The target was a plasmid stabilization protein from Methylococcaceae.

Target sequence: MTKPVRVRPLADTEIDALADYIARDNPHAALRFLEATQQTFDRIREQPGIGSRRYAHLPMLSGLRFWPVEGFEKHLVFYLERENHIDVLRVLHSARNVPMILLNEE

Starting minibinder: NENETEEEKKDRAVRRVLRAILKILKRMKAKIERLEANGESKEDKAELKKTKEDFEYYKKVLRFVGEKNGIPREEYEKMLAQVD

Predicted structure:
Amino acid sequence: MTKPVRVRPLADTEIDALADYIARDNPHAALRFLEATQQTFDRIREQPGIGSRRYAHLPMLSGLRFWPVEGFEKHLVFYLERENHIDVLRVLHSARNVPMILLNEE
Amino acid sequence: NENETEEEKKDRAVRRVLRAILKILKRMKAKIERLEANGESKEDKAELKKTKEDFEYYKKVLRFVGEKNGIPREEYEKMLAQVD
């Protein structure tokens, strides 16, 4: 049985902000982004080990994984596998200073 | 929340999409009003026509998403009433 995915409030806010940003130029792509985000959460729920551990060596980020939103390769879902659930912490555009952003939210 | 069923998660995801479409419609409505008040150029008039067409299209998208996903008609029509 798979663990449920739990999306943190900050990640929810980030999903909405990214969709709003995309919608300014392409409303259709914004709606596809929202659907793809849910598909990506489902993929992570089914296979929590697929995410990259690229930042997991950094202080305070032990265990952190990320996986791109399906069809939106520059939008990354950052998550941790907890004992009883999968914790989606952030959803960020990869052009941002990801290490700095992740470490400031400790 | 941690005790959310899979059906509740799906419903919440659908409602996020509906709210996103509503935001898109509100932005288009504001643009239509601005162009109707101030748009004089050929470019402004063409943009107004396109924006009105897109506005009607995304109203249909909101209805489709609501109906396909079991949202009561009264509820998604109430959302659309916000943009008349």

Every structure and binding outcome here was predicted by computer, and none was measured in the lab.

The first mutant made four swaps in the binder's first helix: p.Ala13Ile, p.Arg16Glu, p.Ile21Val and p.Arg27Leu. Arg16 had formed salt bridges with the target's Asp12 and Asp16 and leaned on its Ile15 and Leu34. Ala13, Ile21 and Arg27 had sat by target Gln38, Leu31 and Arg24, respectively. The predicted effect was much weaker binding, with no reliable placement on the target. Putting a negative glutamate opposite two aspartates was a plausible cause.

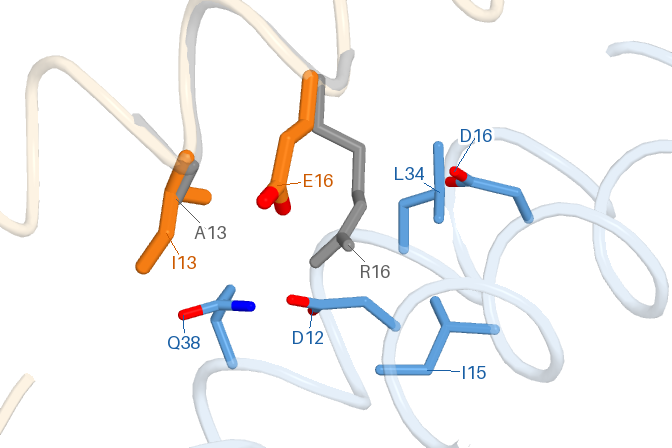
The swaps p.Arg16Glu and p.Ala13Ile are laid onto the earlier pose, with old side chains gray, new ones orange, and target residues including Asp12, Asp16 and Gln38 blue. Only one of the repeated predictions is pictured each time, with dashes for its possible hydrogen bonds; a bond that most other predictions lack is treated as absent in the text.

Next came p.Arg12Met, p.Ala13Glu, p.Ile21Val and p.Ile24Tyr, again on the starting design. The binder's Arg12 had grazed target Asp12, Ala13 and Ile21 had met target Gln38 and Leu31, and Ile24 had nestled against target Ala23, Pro27 and Leu31. Modelled binding with these swaps worsened sharply. No convincing complex emerged, so it was only a guess that tyrosine was too bulky for that nonpolar patch.

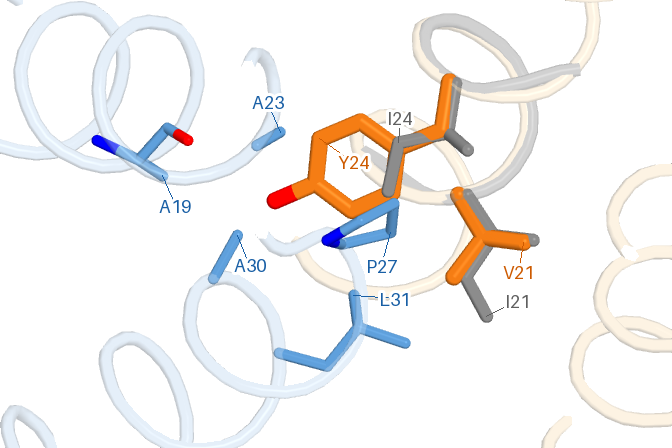
Laid onto the earlier pose, p.Ile24Tyr and p.Ile21Val appear with target Ala23, Pro27 and Leu31.

The third mutant combined p.Val14Ala, p.Lys23Val and p.Arg27Phe. Val14 had made no lasting contact, Lys23 had paired with target Asp20, and Arg27 had faced the like charge of target Arg24. Bearing these swaps, the binder was predicted to bind less strongly. Phe27 settled on target Ala23 and Arg24, and Val23 rested on target Asp20, which now paired with the binder's Arg19. However, binder Ala13 and Val17 lost their hold on target Gln38 and Leu34, perhaps because trimming Val14 altered how the helix sat.

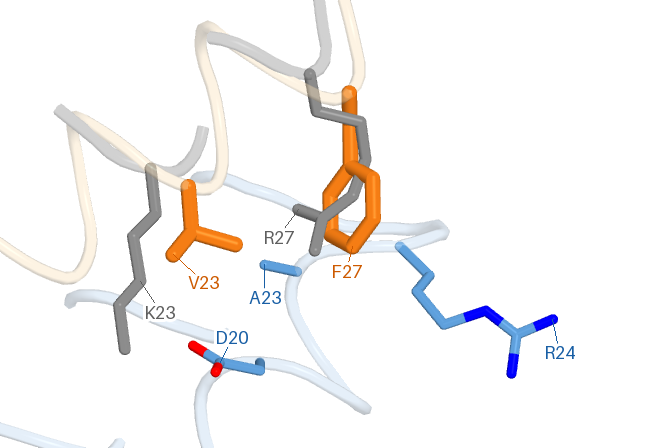
The swaps p.Arg27Phe and p.Lys23Val are shown with target Asp20, Ala23 and Arg24.

The fourth mutant carried p.Ile21Leu, p.Arg27Phe and p.Glu40Lys. Ile21 had touched target Leu31 and Arg27 had neighboured target Arg24, while Glu40, in a binder loop, had no steady partner on the target. The computed effect was far weaker binding. With no dependable bound structure, contacts could not explain it, though position 21 may have needed isoleucine's particular shape.

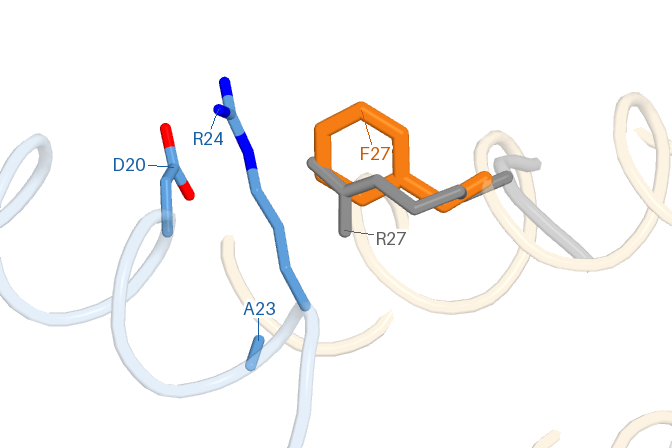
The swap p.Arg27Phe is drawn with target Asp20, Ala23 and Arg24.

Then came p.Lys9Met, p.Ala13Ile, p.Ala20Gly and p.Tyr58Leu. Lys9 had hydrogen-bonded to the backbone of target Val5, Ala13 had met target Gln38, and Ala20 had brushed target Leu31 and Leu34. From the binder's second helix, Tyr58 had covered target Pro27 and Leu31 and hydrogen-bonded to the target's His28 backbone. Predicted binding worsened greatly. The binder shifted: Met9 lay against target Val5, Leu58 hardly reached target Pro27, and Arg16 lost target Asp16 and Leu34. Glycine may have loosened the helix, and leucine probably lacked tyrosine's reach.

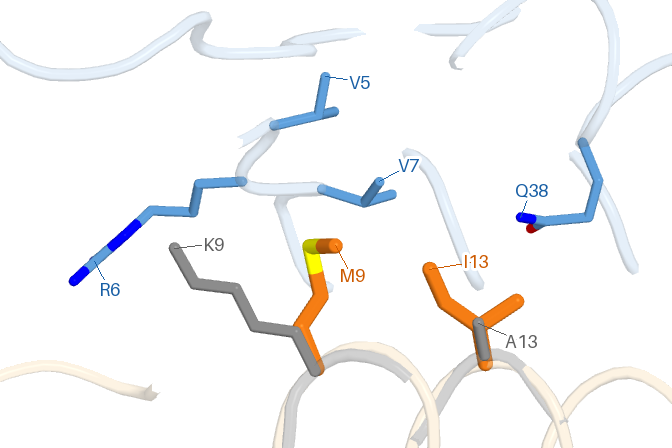
With the old binder laid onto the new pose, p.Lys9Met and p.Ala13Ile appear beside target Val5, Val7 and Gln38.

The sixth mutant brought p.Lys9Met, p.Arg16Phe, p.Ile21Tyr and p.Tyr58His. The old residues had engaged, in order, the target's Val5 backbone, its Asp12 and Asp16, its Leu31, and its Pro27 region. With these swaps, the binder was expected to bind far less strongly. It could not be placed with any certainty. Phenylalanine cannot replace arginine's salt bridges, which probably contributed.

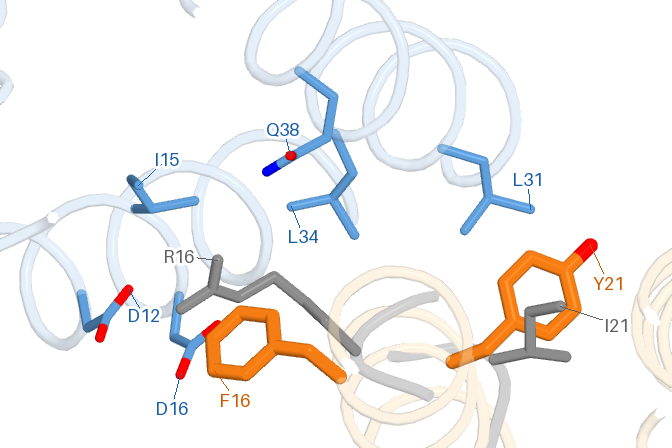
The swaps p.Arg16Phe and p.Ile21Tyr are laid onto the earlier pose near target Asp12, Asp16 and Leu31.

The seventh mutant carried p.Ala20Leu, p.Met28Ala and p.Lys31Arg. Ala20 had only skimmed target Leu31 and Leu34, Met28 had grazed target Pro27, and Lys31 had made no regular contact. The predicted effect was stronger binding, and this became the running best. Leu20 reached the target's Ala19, Ala30, Leu31 and Leu34, while neither Ala28 nor Arg31 held the target steadily. Filling that hydrophobic patch was the likeliest explanation, although the leucine was not tested alone.

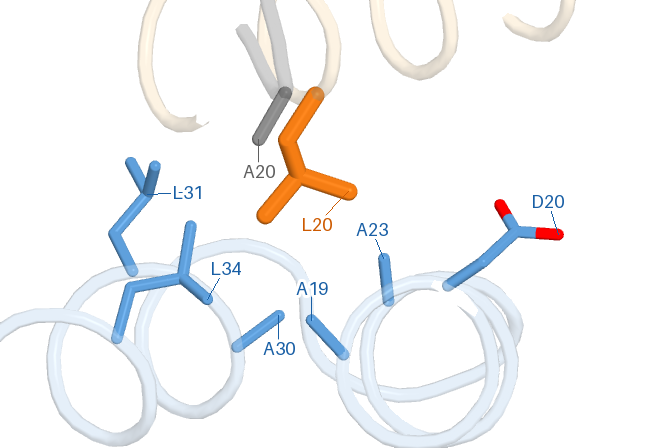
The swap p.Ala20Leu is shown among target Ala19, Ala30, Leu31 and Leu34.

Onto that design went p.Arg16Lys, p.Val17Phe, p.Leu20Met and p.Tyr58Leu. Arg16 had bridged target Asp12 and Asp16, Val17 had touched target Leu34, Leu20 had filled the hydrophobic patch, and Tyr58 had covered target Pro27 and Leu31. Computed binding with these swaps fell steeply. No trustworthy complex remained, possibly because reshaping three nonpolar contacts at once spoiled the fit.

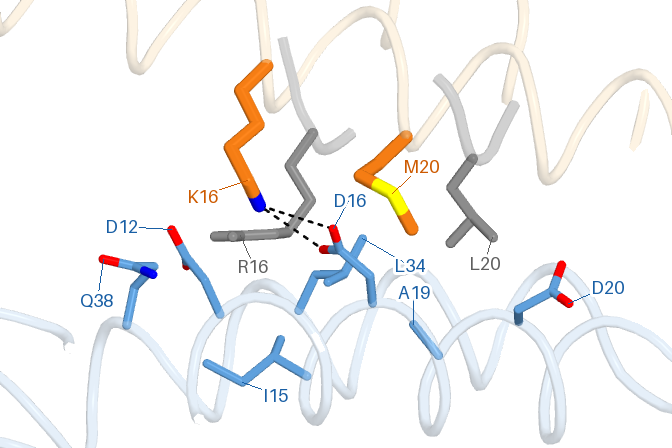
The swaps p.Leu20Met and p.Arg16Lys appear with target Asp12, Asp16, Ala19 and Leu34.

The ninth mutant combined p.Glu2Leu, p.Glu6Asp, p.Arg16Lys and p.Arg27Lys. Glu2 had lain against target Arg6, and the others had made salt bridges: Glu6 to target Arg45, Arg16 to target Asp12 and Asp16, and Arg27 to target Asp20. So altered, the binder was predicted to bind much less strongly, and it had no clear position on the target. Three of the swaps preserved charge, hinting that side-chain length and shape mattered too.

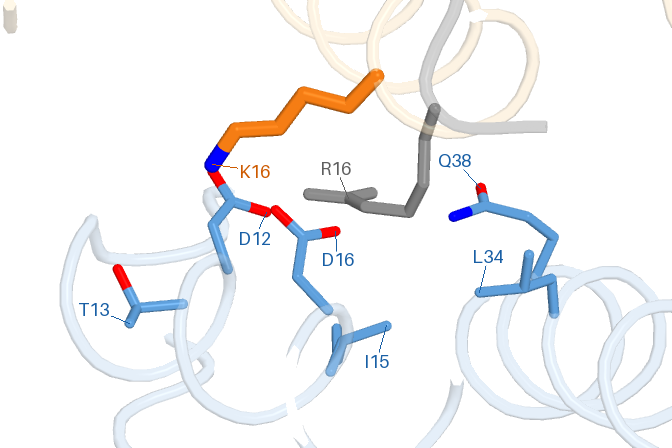
The swap p.Arg16Lys is drawn with target Asp12, Ile15, Asp16 and Leu34.

Next were p.Arg16Gln, p.Ile24Met and p.Arg27Met. Arg16 had held target Asp12 and Asp16, Ile24 had rested on target Ala23 and Pro27, and Arg27 had met target Asp20 and Arg24. The modelled effect was much weaker binding. Gln16 made only a hydrogen bond to target Asp16. The methionines kept their predecessors' packing, and binder Lys23 took over the bridge to target Asp20, but binder Glu6 and Tyr58 lost target Arg45 and Leu31. The missing charge at position 16 was the leading suspect.

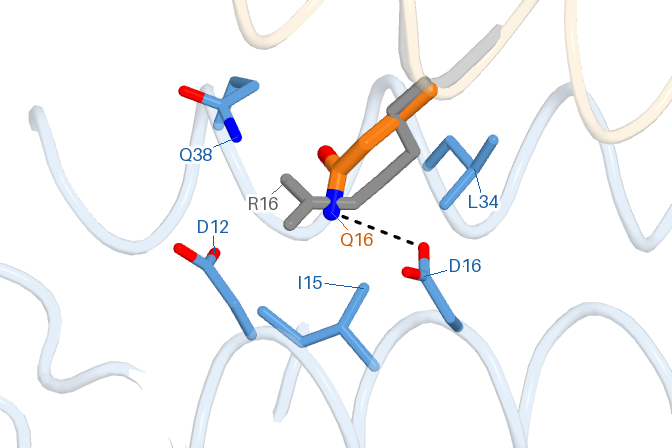
The swap p.Arg16Gln is shown with target Asp12, Ile15, Asp16 and Leu34.

The eleventh mutant brought p.Glu2Trp, p.Ala13Leu, p.Lys23Val and p.Arg27Phe. Glu2 and Ala13 had touched target Arg6 and Gln38. Lys23 had scarcely reached target Asp20, while Arg27 had paired with it, close to the target's positive Arg24. Bearing these swaps, the binder was predicted to bind more strongly, and all four joined the running best.

Trp2 lay on target Arg6, Leu13 on target Gln38, Val23 on target Asp20, and Phe27 on target Ala23 and Arg24. Binder Arg19 picked up the bridge to target Asp20, though binder Glu6 and Lys9 lost their links to target Arg45 and Val5. Removing a charge repulsion may have helped, but the same swaps at 23 and 27 had been in the losing third mutant. The difference presumably lay in adding Leu13 or Trp2, keeping Val14, or building on the design with Leu20.

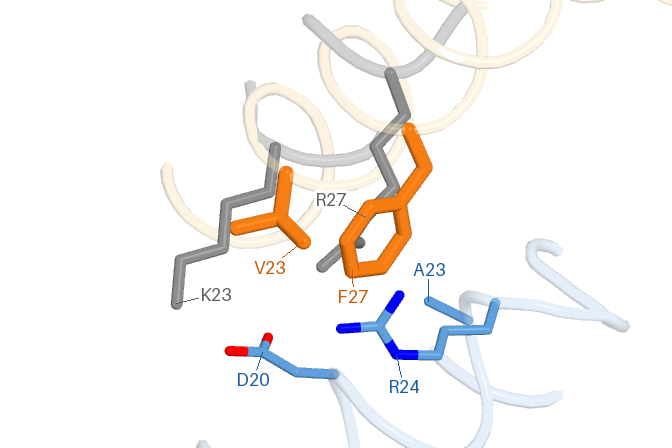
The swaps p.Arg27Phe and p.Lys23Val appear beside target Asp20, Ala23 and Arg24.

From there, the twelfth mutant made p.Leu13Ile, p.Arg16Asn, p.Ile21Ala and p.Val23Ala. Leu13 and Val23 had leaned on target Gln38 and Asp20, Arg16 had bridged target Asp12 and Asp16, and Ile21 had brushed target Leu31. Predicted binding worsened sharply. Ile13 kept its contact, but Asn16 and Ala23 only just reached the target, and Ala21 had no steady hold. The shorter side chains probably left gaps, on top of the lost salt bridges.

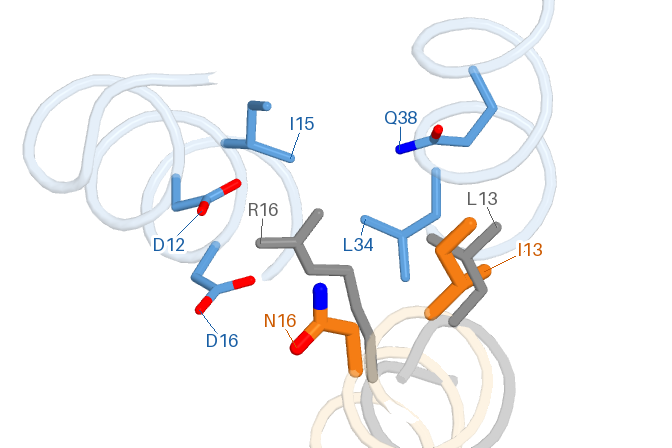
The swaps p.Arg16Asn and p.Leu13Ile are drawn with target Asp12, Asp16, Leu34 and Gln38.

Then came p.Leu13Phe, p.Arg16Tyr, p.Leu20Ala and p.Val23Ala. Along one face of the helix, the old residues had met the target's Gln38, its aspartate pair, its hydrophobic patch and its Asp20. With these swaps, the binder was expected to bind far less strongly. No reliable complex was found, plausibly because both the charge of Arg16 and the bulk of Leu20 were gone.

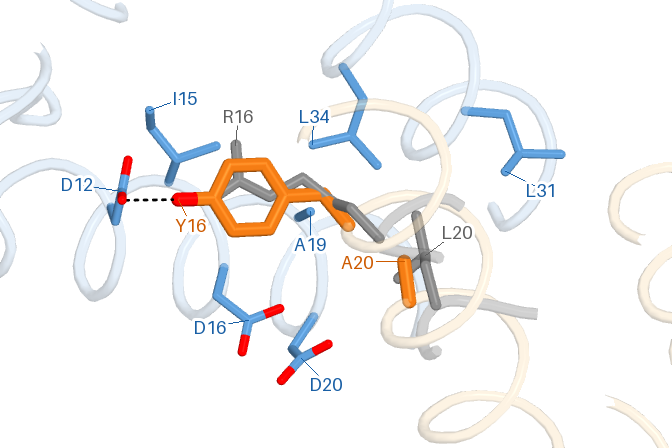
The swaps p.Arg16Tyr and p.Leu20Ala are shown with target Asp12, Asp16, Leu31 and Leu34.

The fourteenth mutant carried p.Arg16Leu, p.Leu20Phe and p.Ile21Leu. Arg16 had paired with target Asp12 and Asp16, Leu20 had sat among target Ala19, Ala30, Leu31 and Leu34, and Ile21 had skimmed target Leu31. The computed effect was far weaker binding, with the binder's placement uncertain. Leucine offered the aspartates no partner, and phenylalanine may have overfilled the patch.

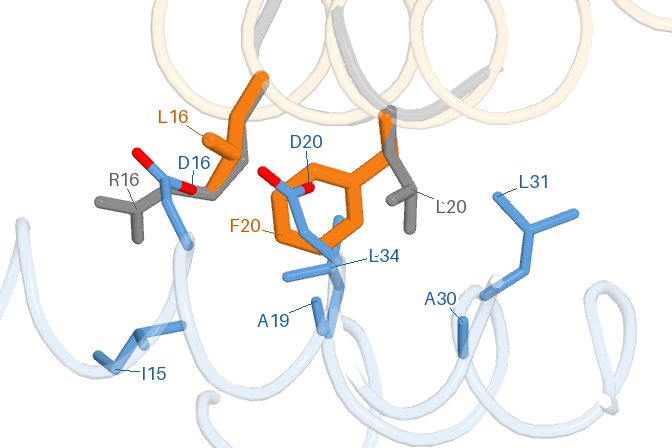
Laid onto the earlier pose, p.Leu20Phe and p.Arg16Leu appear with target Asp16, Ala19, Leu31 and Leu34.

Next came p.Trp2Glu, p.Val17Ala, p.Phe27Tyr and p.Asn38Phe. Trp2 had rested on target Arg6, Val17 had grazed target Leu31 and Leu34, Phe27 had covered target Ala23 and Arg24, and Asn38 had made no lasting contact. Modelled binding held about level, and the running best stayed as it was. Glu2 formed a salt bridge with target Arg6, while Tyr27 kept the ring's packing and hydrogen-bonded to the backbone of target Asp20. These positions seemed tolerant, unless gains and losses had cancelled.

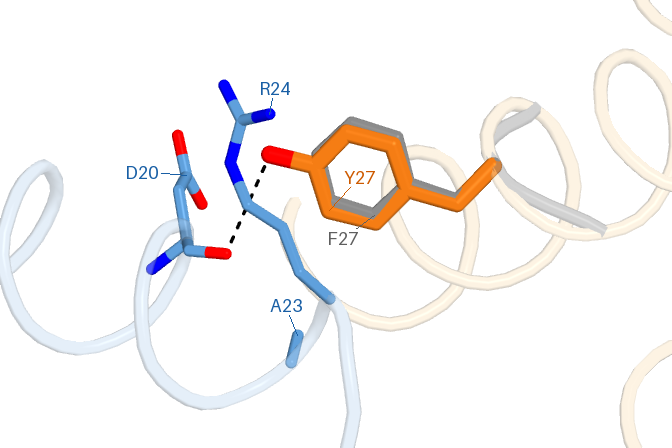
The swap p.Phe27Tyr is drawn with target Asp20, Ala23 and Arg24.

The sixteenth mutant combined p.Lys9Arg, p.Arg16Gln and p.Tyr58Leu. Lys9 had sat near the like-charged target Arg45, Arg16 had bridged target Asp12 and Asp16, and Tyr58 had touched target Pro27. Bearing these swaps, the binder was predicted to bind less strongly. Gln16 hydrogen-bonded to both aspartates and Leu58 lost touch with the target, while Arg9 gained a hydrogen bond to target Gln38 and a salt bridge to target Asp42. Those additions apparently fell short of replacing the lost charge and ring.

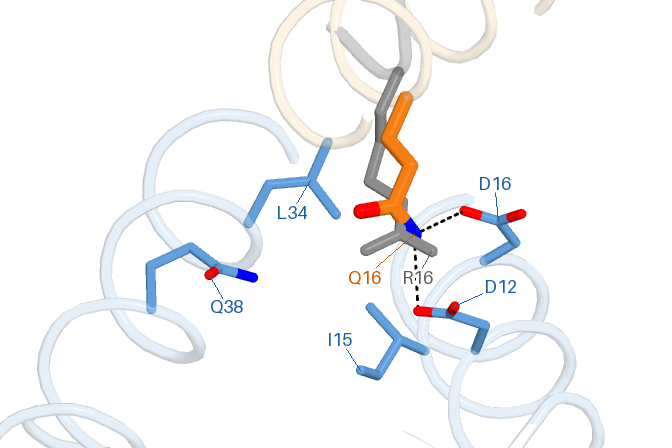
The swap p.Arg16Gln appears with target Asp12, Asp16, Leu34 and Gln38.

The seventeenth mutant brought p.Lys9Gln, p.Arg16Tyr, p.Arg19Lys and p.Arg31Ala. Lys9 had neighboured target Arg45, Arg16 and Arg19 had together held target Asp12, Asp16 and Asp20, and Arg31 had hydrogen-bonded to the backbone of target Arg24. The predicted effect was much weaker binding. The binder sat differently, with Gln9 by target Pro4, Val5 and Arg45, Tyr16 on target Leu34, Glu35 and Gln38, and Lys19 bridging target Asp12 and Asp16. A lone lysine was probably a poor substitute for the paired arginines.

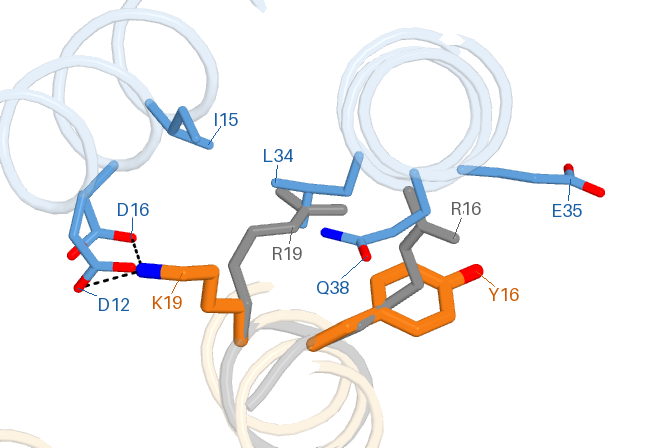
With the old binder laid onto the new pose, p.Arg16Tyr and p.Arg19Lys are shown near target Asp12, Asp16, Leu34 and Glu35.

The best design overall was the eleventh mutant, predicted to bind far better than the start. It carried p.Ala20Leu, p.Met28Ala and p.Lys31Arg, followed by p.Glu2Trp, p.Ala13Leu, p.Lys23Val and p.Arg27Phe, and its interface was modelled with confidence.

Final sequence: NWNETEEEKKDRLVRRVLRLILVILKFAKARIERLEANGESKEDKAELKKTKEDFEYYKKVLRFVGEKNGIPREEYEKMLAQVD

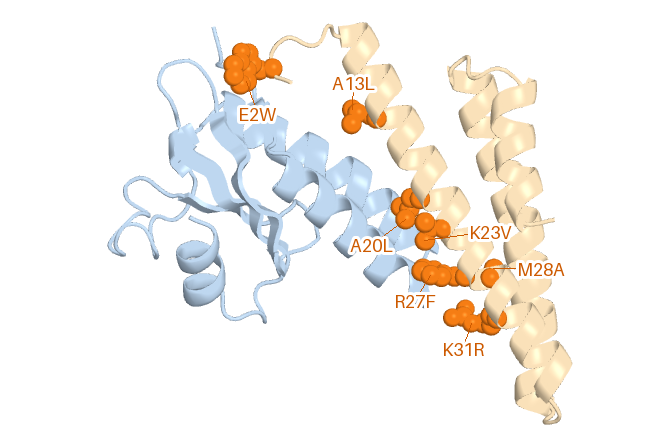
The whole final complex shows the target in pale blue and the binder in pale orange, with side chains that differ from the start as orange spheres.

For this target, the predictions favored a helix offering positive charge beside well-fitted nonpolar side chains. Arginines at binder positions 16 and 19 served the target's Asp12, Asp16 and Asp20. Leucine at 20 filled the patch formed by target Ala19, Ala30, Leu31 and Leu34, and isoleucine at 24 and tyrosine at 58 extended the cover to target Pro27. Around that core, the best design put leucine at 13 against target Gln38, valine at 23 against target Asp20, and an aromatic ring at 27 over target Ala23 and Arg24. Position 2 appeared to accept either tryptophan or glutamate.

The predictions disfavored every mutant that replaced the binder's Arg16, even with lysine, and every one that changed its Ile21, Ile24 or Tyr58 or gave up its Leu20. Those swaps always came with others, so their individual costs remained uncertain, but the modelled results favored leaving all five residues in place.